Nanobody design against an NlpC/P60 domain from Methylosinus

A tryptophan on a helix is the landmark of this site on the NlpC/P60 domain-containing protein from Methylosinus. Small and aliphatic side chains surround it, with loops and a hydrophobic patch of strands nearby. The binder is a nanobody (VHH) of 118 residues. All structures and binding effects described here are computed, and none is measured.

Target sequence: MTHWSTDYIGLPWRAGGRTRDGVDCYGLARLVYAERLGIDLPGYDESYATAEEWVELAALIDGGLAAGPWREIALDEAREYDGLLFRRGGLATHIGLFVAPGLVLHASAGRASAIQRLERVPLALAKILRHSSRP

Starting nanobody: QVQLQESGGGLVQAGGSLRLSCAASGSISGIILMGWYRQAPGKEREFVAAINSRGSTAYADSVKGRFTISRDNAKNTVYLQMNSLKPEDTAVYYCAVLKRGEFFSGYWGQGTQVTVSS

The two are predicted to dock like this:
């Protein structure tokens, strides 16, 4: 029996990528949510995304607001599909998906998507986020 | 990487108007959202208004109809026209930008004080 995350290893990296032909870190999460959960996350395409969608993303990143479709989850309550938000200091952010305790599915610039041990991600884990449509 | 310079704050009587400006400089390529947040003493910072690179806008309910956000793309400057000001609008107003990187990064200005006297 193959875990769902193995279908998402080895996807090529592409800045702004949202398909199996190329993903960035958010594009990978969006693809998984669409295919596995039937959840259509915003694409955050500069050509189409509204200011309201960008405000929701900014709140997710910087935390000032309790708005949007995400709620924060404690590490000991994390489960598969939860979003993992990483920071380098207070500025750069990265996102991956919780696979199992200690394991993250993500895509980094210049690398195909992979499952990686959480302690080997060279960024600090800042938040764990669950989509509001999920219990 | 991105430097934000706010201006236009000050003291104004209730019912009055102010116009805030924020100029972005430095590594400004990839800015996708510019906006304003505010923080009153003893309160959490709250969203006020934002505008994306295509001119789409968003406003907090408390300011709709009174505040207008606009952007001069040539100058990488965002403006907040604040009309019909109320004492409860008194706060430090922060310019904020969201920039694309590997994912996204946020930047904040140092803030400008707006004080509305009754």
């Amino acid at each position: 029996m193959t875990h769902w995350s193995t279908d998402y290893i080895g996807l090529p990296w592409r800045a702004g990528g949202r398909t199996r032909d190329g993903v960035d870190c958010y594009g990978l999460a969006r693809l998984v949510y669409a295919e596995r959960l039937g959840i259509d996350l915003p694409g955050y395409d500069e050509s189409y995304a509204t200011a309201e969608e960008w405000v929701e993303l900014a709140a997710l990143i910087d935390g000032g607001l309790a708005a949007g479709p995400w709620r924060e989850i404690a590490l000991d309550e994390a489960r598969e599909y939860d979003g993992l938000l990483f920071r380098r200091g207070g500025l750069a952010t990265h996102i991956g998906l919780f696979v199992a305790p200690g394991l993250v599915l993500h895509a980094s610039a210049g690398r195909a998507s992979a499952i990686q041990r959480l302690e080997r991600v060279p960024l600090a884990l800042a938040k764990i986020l669950r989509h509001s449509s999920r219990p | 990487q991105v430097q934000l310079q706010e201006s236009g704050g000050g003291l104004v009587q209730a019912g009055g108007s102010l116009r805030l400006s924020c100029a972005a400089s430095g590594s400004i390529s990839g800015i996708i959202l510019m906006g304003w947040y505010r923080q009153a003493p003893g309160k959490e910072r709250e969203f006020v208004a934002a505008i994306n690179s295509r001119g789409s806008t968003a406003y907090a309910d408390s300011v709709k109809g009174r505040f207008t956000i606009s952007r001069d793309n040539a100058k990488n400057t965002v403006y907040l026209q604040m009309n019909s000001l109320k004492p409860e609008d008194t706060a430090v107003y922060y310019c904020a930008v969201l920039k694309r990187g590997e994912f996204f990064s946020g930047y904040w200005g140092q803030g400008t004080q707006v004080t509305v006297s009754s």

Numbering is sequential along each chain and follows no antibody scheme. At the start, the binder's CDR1 rests on target Trp54, CDR2 meets the beginning of that helix and the loop before it, and CDR3 reaches across to the strands. Each step makes a change to the binder and is compared with the parent sequence, meaning the best design so far.

The first step, Ile32Val in CDR1, gives a far better predicted binder. Valine packs against target Glu46 and Trp54 just as isoleucine does, with one carbon fewer. The gains appear in CDR2, where binder Arg54 adds hydrogen bonds to the backbone of target Glu46 and Tyr48 and packs against Tyr48. The shorter side chain may let this target loop settle closer to the arginine. Val32 is carried forward in the parent sequence.

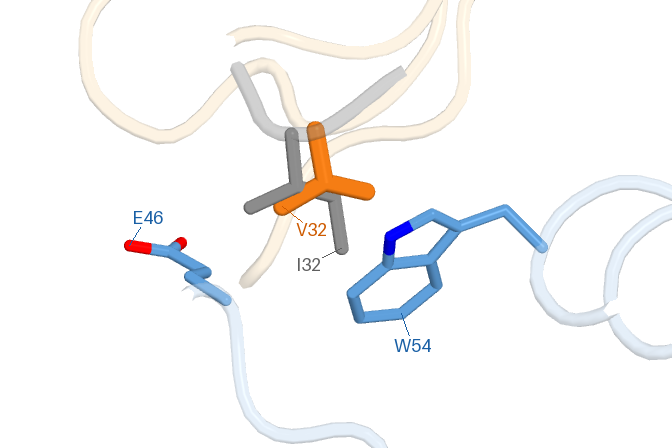
Ile32Val beside target Glu46 and Trp54, with the old side chain in gray, the new one in orange and the target's residues in blue. In every panel, a dashed line is a polar contact in that particular model; only those that persist from model to model count as bonds in the text.

With Ser105Leu in CDR3, predicted affinity decreases sharply. The parent's serine hydrogen-bonds to the backbone of target Ala92, on a strand, whereas the variant cannot be placed on the target with confidence. Leucine has no hydroxyl and needs more room, and either difference could matter this close to the target's main chain.

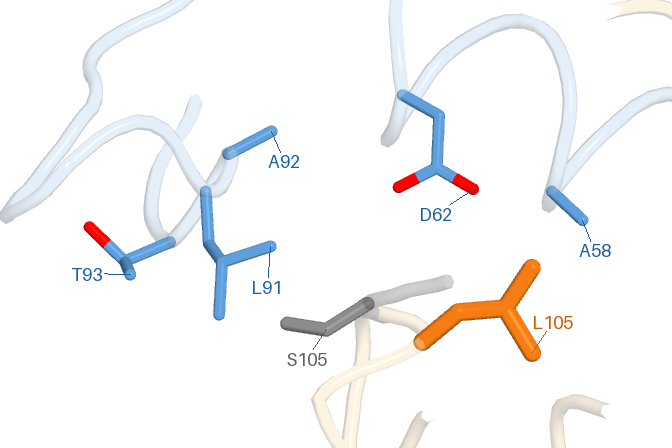
Ser105Leu with target Ala58, Asp62, Leu91, Ala92 and Thr93.

Phe104Leu, one position earlier in CDR3, is a much poorer predicted binder. The phenylalanine lies against target Tyr44, Trp54 and Leu57, and without it the model finds no reliable arrangement of the complex. Leucine is also hydrophobic, so the inference is that these neighbours call for the reach and flat surface of an aromatic ring.

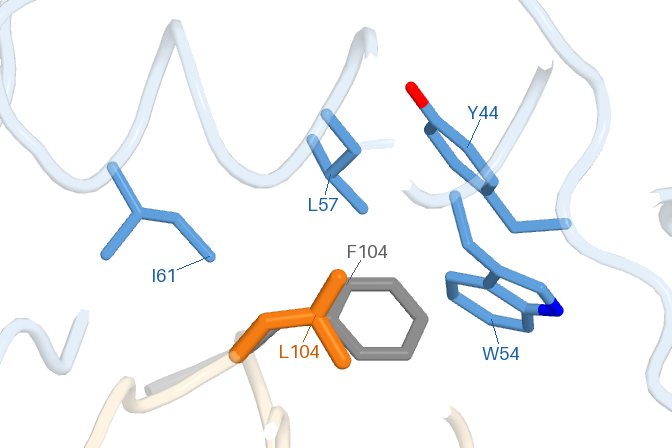
Phe104Leu among target Tyr44, Trp54, Leu57 and Ile61.

Predicted affinity decreases greatly with Ala58Thr in the binder's CDR2. The alanine's methyl group fits against target Ala51 and Glu52 at the start of the helix, while the threonine variant has no dependable binding mode. Threonine branches right next to the backbone, and there is probably too little space here for even that addition.

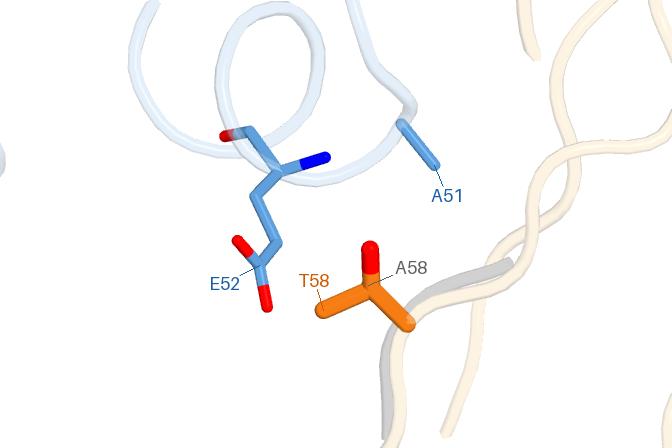
Ala58Thr, laid onto the parent's pose, beside target Ala51 and Glu52.

The next step is Gly106Lys in CDR3, and the result is a far poorer predicted binder. Glycine only grazes target Ile61 and Leu91, and the lysine variant's position on the target is uncertain, so contacts say little about the cause. A long, charged side chain may be ill suited to these hydrophobic neighbours, even with target Asp62 nearby.

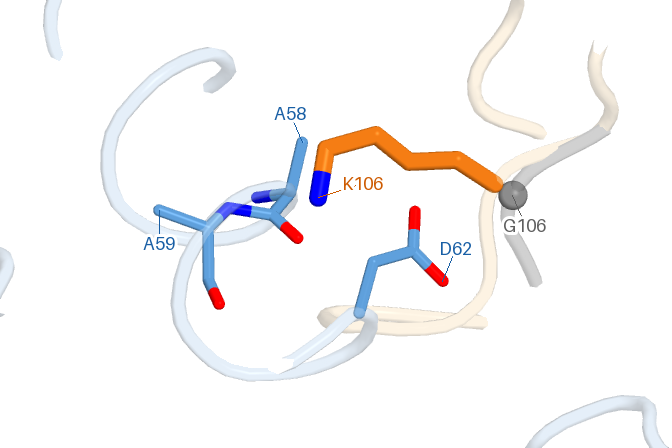
Gly106Lys, laid onto the parent's pose, near target Ala58, Ala59 and Asp62.

Glu102Pro, also in CDR3, brings a large decrease in predicted affinity. The glutamate hydrogen-bonds to target His94 and to the backbone of Ala109, and it packs against Ala109 too. No trustworthy complex emerges with proline. Its ring cannot stand in for the carboxylate, and it may also distort the loop just ahead of binder Phe103 and Phe104.

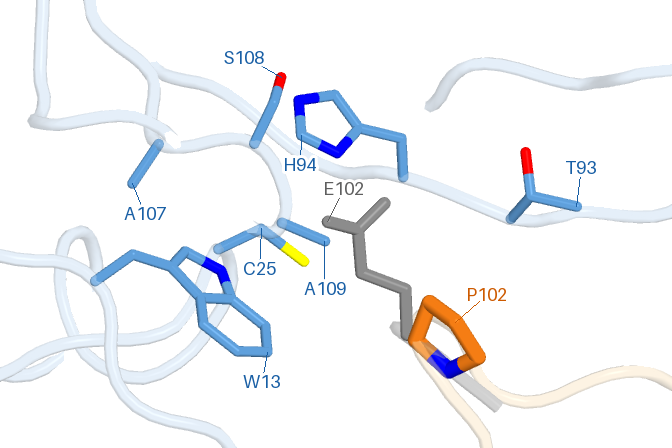
Glu102Pro, laid onto the parent's pose, with target Trp13, Cys25, Thr93, His94 and Ala107 to Ala109.

Ser105Trp makes the nanobody a much poorer predicted binder. As with leucine, the hydroxyl that bonds to the backbone of target Ala92 is gone, and the model cannot settle on a placement. That both larger hydrophobic residues fare badly suggests a position suited to a small polar side chain.

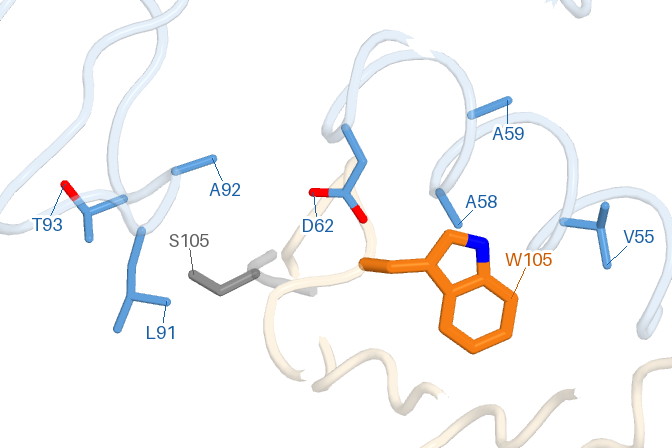
Ser105Trp, laid onto the parent's pose, with target Val55, Ala58, Ala59, Asp62 and Leu91 to Thr93.

With Gly106Ile, predicted affinity increases. Where glycine hardly meets the target, isoleucine packs against the helix at target Ala58, Ile61 and Asp62. Its neighbours give up some ground: binder Leu98 leaves target Ala58, and framework Trp108 loses its hydrogen bond and packing with Asp62. A compact hydrophobic side chain apparently covers this part of the helix well enough to outweigh those losses. Ile106 joins Val32 in the parent sequence.

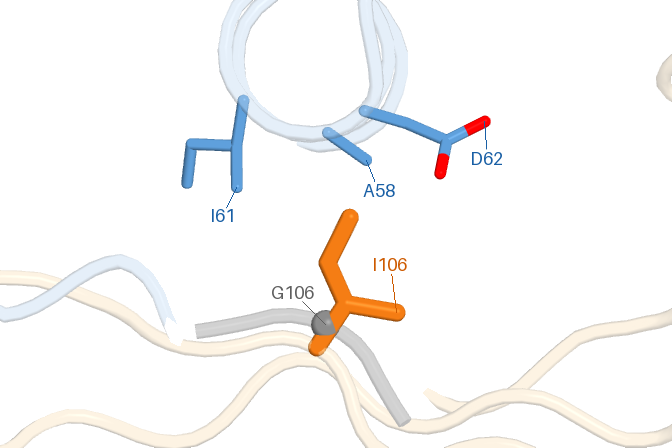
Gly106Ile against target Ala58, Ile61 and Asp62.

Ser53Arg in CDR2 leaves predicted affinity about the same. Serine has only a glancing contact with target Glu46, whereas arginine packs against it and forms a salt bridge. However, binder Arg100 loses its own salt bridge to that glutamate. One arginine seems simply to replace the other, and the change is not kept.

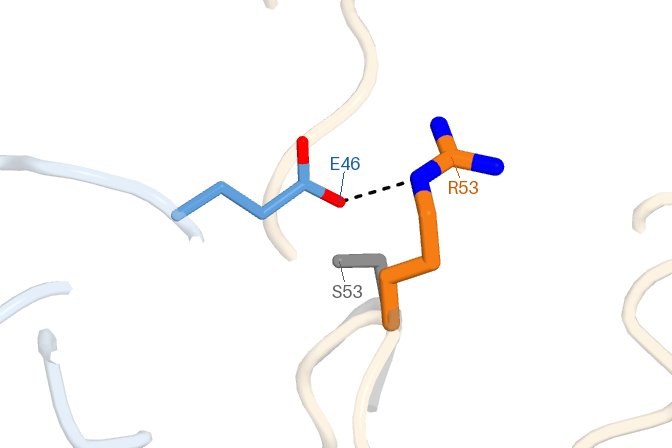
Ser53Arg beside target Glu46.

Glu102Pro, now made in the parent sequence that carries Ile106, again yields a far poorer predicted binder. In this parent the glutamate packs against target Trp13, Ser108 and Ala109 and retains its hydrogen bond to the Ala109 backbone. The proline variant once more lacks a credible bound position, so the added packing on the helix evidently does not make up for it.

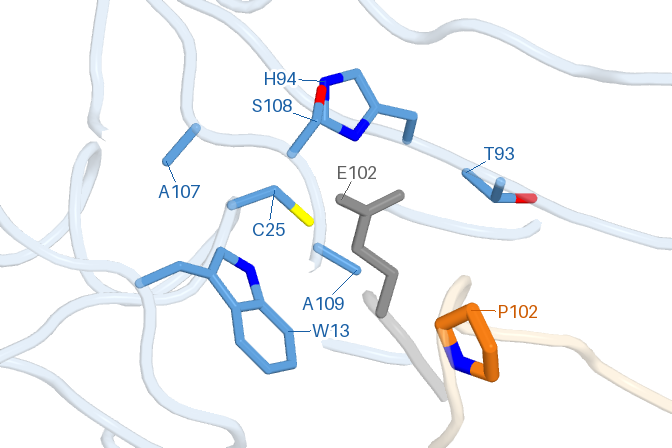
Glu102Pro in the Ile106 design, with target Trp13, Cys25, Thr93, His94 and Ala107 to Ala109.

When Ser105Leu is repeated in the same parent, predicted affinity decreases, though by less than before. Serine here packs against target Leu91 and bonds to the Ala92 backbone. Leucine does find a place, against target Leu91, Ala92 and Thr93, but the hydrogen bond is lost. Binder Leu98 also parts from target Leu57, and binder Glu102 from target Ser108. Broader packing on the strand appears to be a poor trade for the polar contact and the original seating of CDR3.

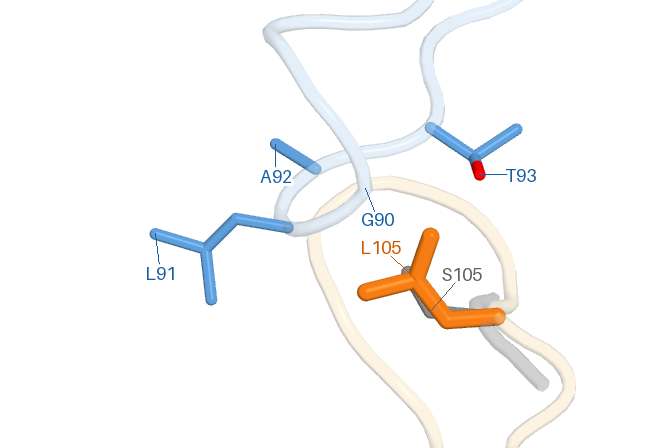
Ser105Leu alongside target Gly90, Leu91, Ala92 and Thr93.

Ile106Tyr is a much poorer predicted binder. Isoleucine fits against target Ala58, Ile61 and Asp62, but with tyrosine the complex is no longer modelled with confidence. Taken with the lysine result, this suggests a limited space that rewards a medium aliphatic side chain and does not accommodate a long or bulky one.

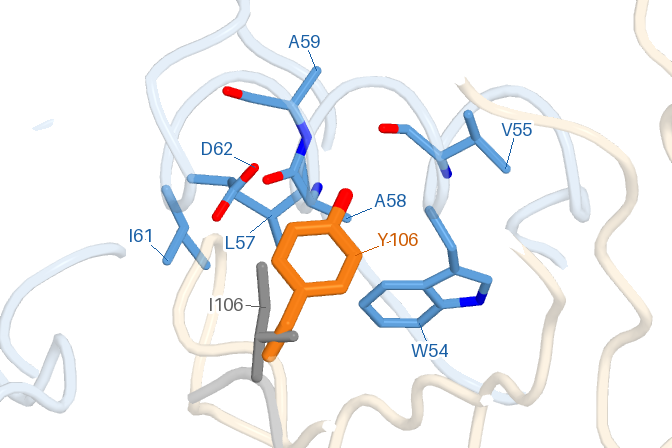
Ile106Tyr, laid onto the parent's pose, along the target helix from Trp54 to Asp62.

Ala58Arg in the binder's CDR2 causes predicted affinity to decrease steeply. Alanine's close fit with target Ala51 and Glu52 gives way to an uncertain placement of the nanobody. Arginine could in principle pair with Glu52, but since threonine is also unfavorable, lack of room is the likelier explanation than anything to do with charge.

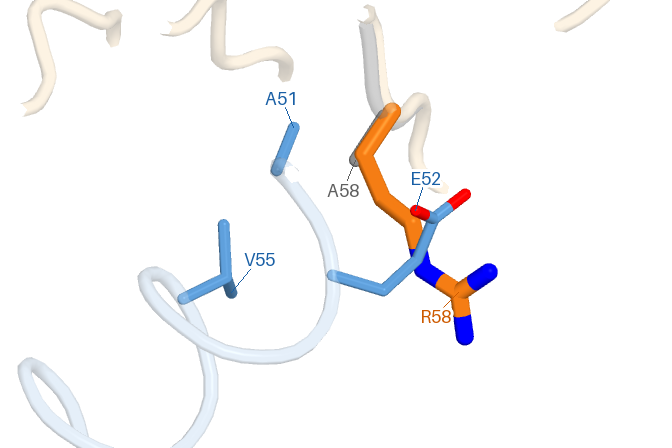
Ala58Arg, laid onto the parent's pose, near target Ala51, Glu52 and Val55.

Next door in CDR2, Thr57Asn makes no appreciable difference to predicted affinity. Both side chains merely brush target Ala51 and Glu52. A main-chain hydrogen bond between binder Phe103 and target Thr93 drops out, far from the change and without evident cost. The parent sequence keeps its threonine.

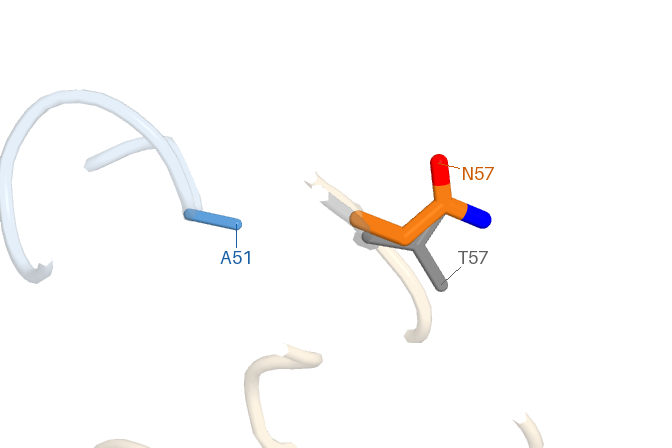
Thr57Asn near target Ala51.

Thr57Ile is likewise about as good a predicted binder as the parent, and it is not adopted. Isoleucine makes the same marginal contact with target Ala51 and Glu52. Since polar and hydrophobic replacements are both neutral, this side chain probably contributes little to the interface, unlike the alanine that follows it.

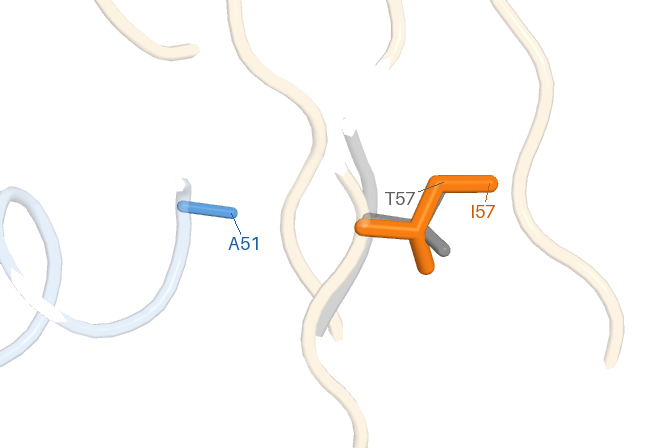
Thr57Ile near target Ala51.

A large decrease in predicted affinity follows Leu33Val in CDR1. Leucine packs against target Ala51, Trp54 and Val55, while valine makes no consistent contact and is presumably too short to reach the helix. Binder Phe104 gains contact with target Ile61, but binder Arg54 loses its hydrogen bonds to the backbone of target Glu46 and Tyr48, along with its packing on Tyr48. These are the very contacts that arrive with Ile32Val, so shortening adjacent side chains has opposite effects on the same target loop.

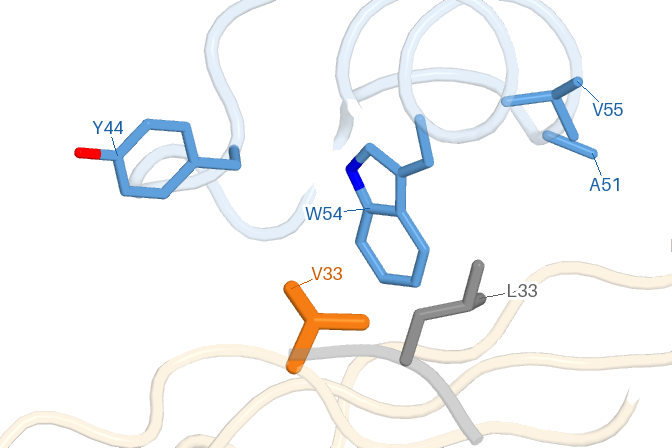
Leu33Val with target Tyr44, Ala51, Trp54 and Val55.

Glu102Lys in CDR3 produces a far poorer predicted binder. The glutamate's packing against target Trp13, Ser108 and Ala109 and its bond to the Ala109 backbone have no counterpart in the variant, whose binding mode is unresolved. Lysine is flexible where proline is rigid, but neither side chain can accept a hydrogen bond, which points to the carboxylate as the feature that matters.

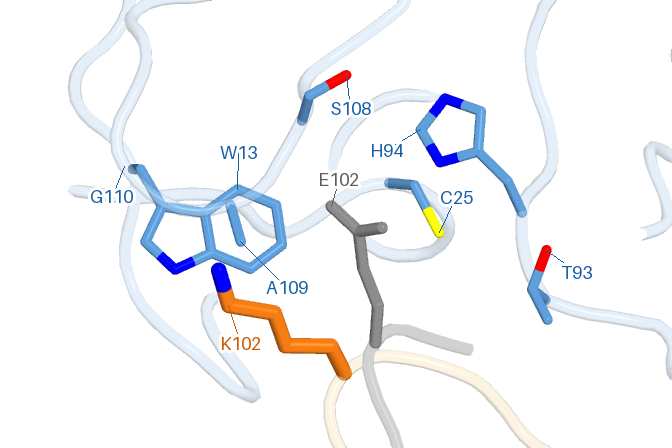
Glu102Lys, laid onto the parent's pose, with target Trp13, Cys25, Thr93, His94 and Ser108 to Gly110.

The best design overall carries Ile32Val/Gly106Ile. It is a far better predicted binder than the starting nanobody, and its interface is modelled with confidence.

Final nanobody: QVQLQESGGGLVQAGGSLRLSCAASGSISGIVLMGWYRQAPGKEREFVAAINSRGSTAYADSVKGRFTISRDNAKNTVYLQMNSLKPEDTAVYYCAVLKRGEFFSIYWGQGTQVTVSS

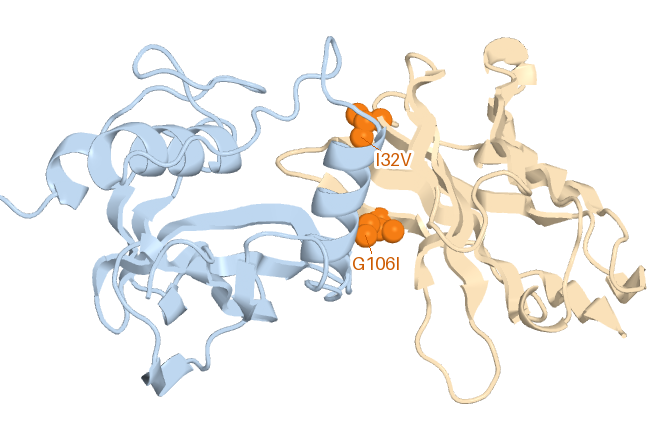
The whole final complex, with the target in pale blue, the binder in pale orange and the side chains changed by Ile32Val/Gly106Ile as orange spheres.

For this target, the predictions favor closely sized hydrophobic side chains along the Trp54 helix. On the binder, that means valine at 32, the longer leucine at 33, an aromatic ring at 104, isoleucine at 106 and a residue as small as alanine at 58. Binder Phe103 packs into the patch that includes target Cys25, Tyr26, Leu85 and Ile95, although no step tests it.

Around that core, the predictions favor polar groups that bond to the target's backbone: the carboxylate of binder Glu102 at Ala109, the hydroxyl of binder Ser105 at Ala92, and binder Arg54, itself never varied, along the loop from Glu46 to Ala49. Binder position 57 tolerates both replacements tried, and an arginine at 53 adds nothing while Arg100 already pairs with target Glu46. The predictions weigh against shortening binder Leu33, enlarging binder Ala58, removing the ring of Phe104, and placing proline or lysine at 102, large hydrophobic residues at 105, or lysine or tyrosine at 106.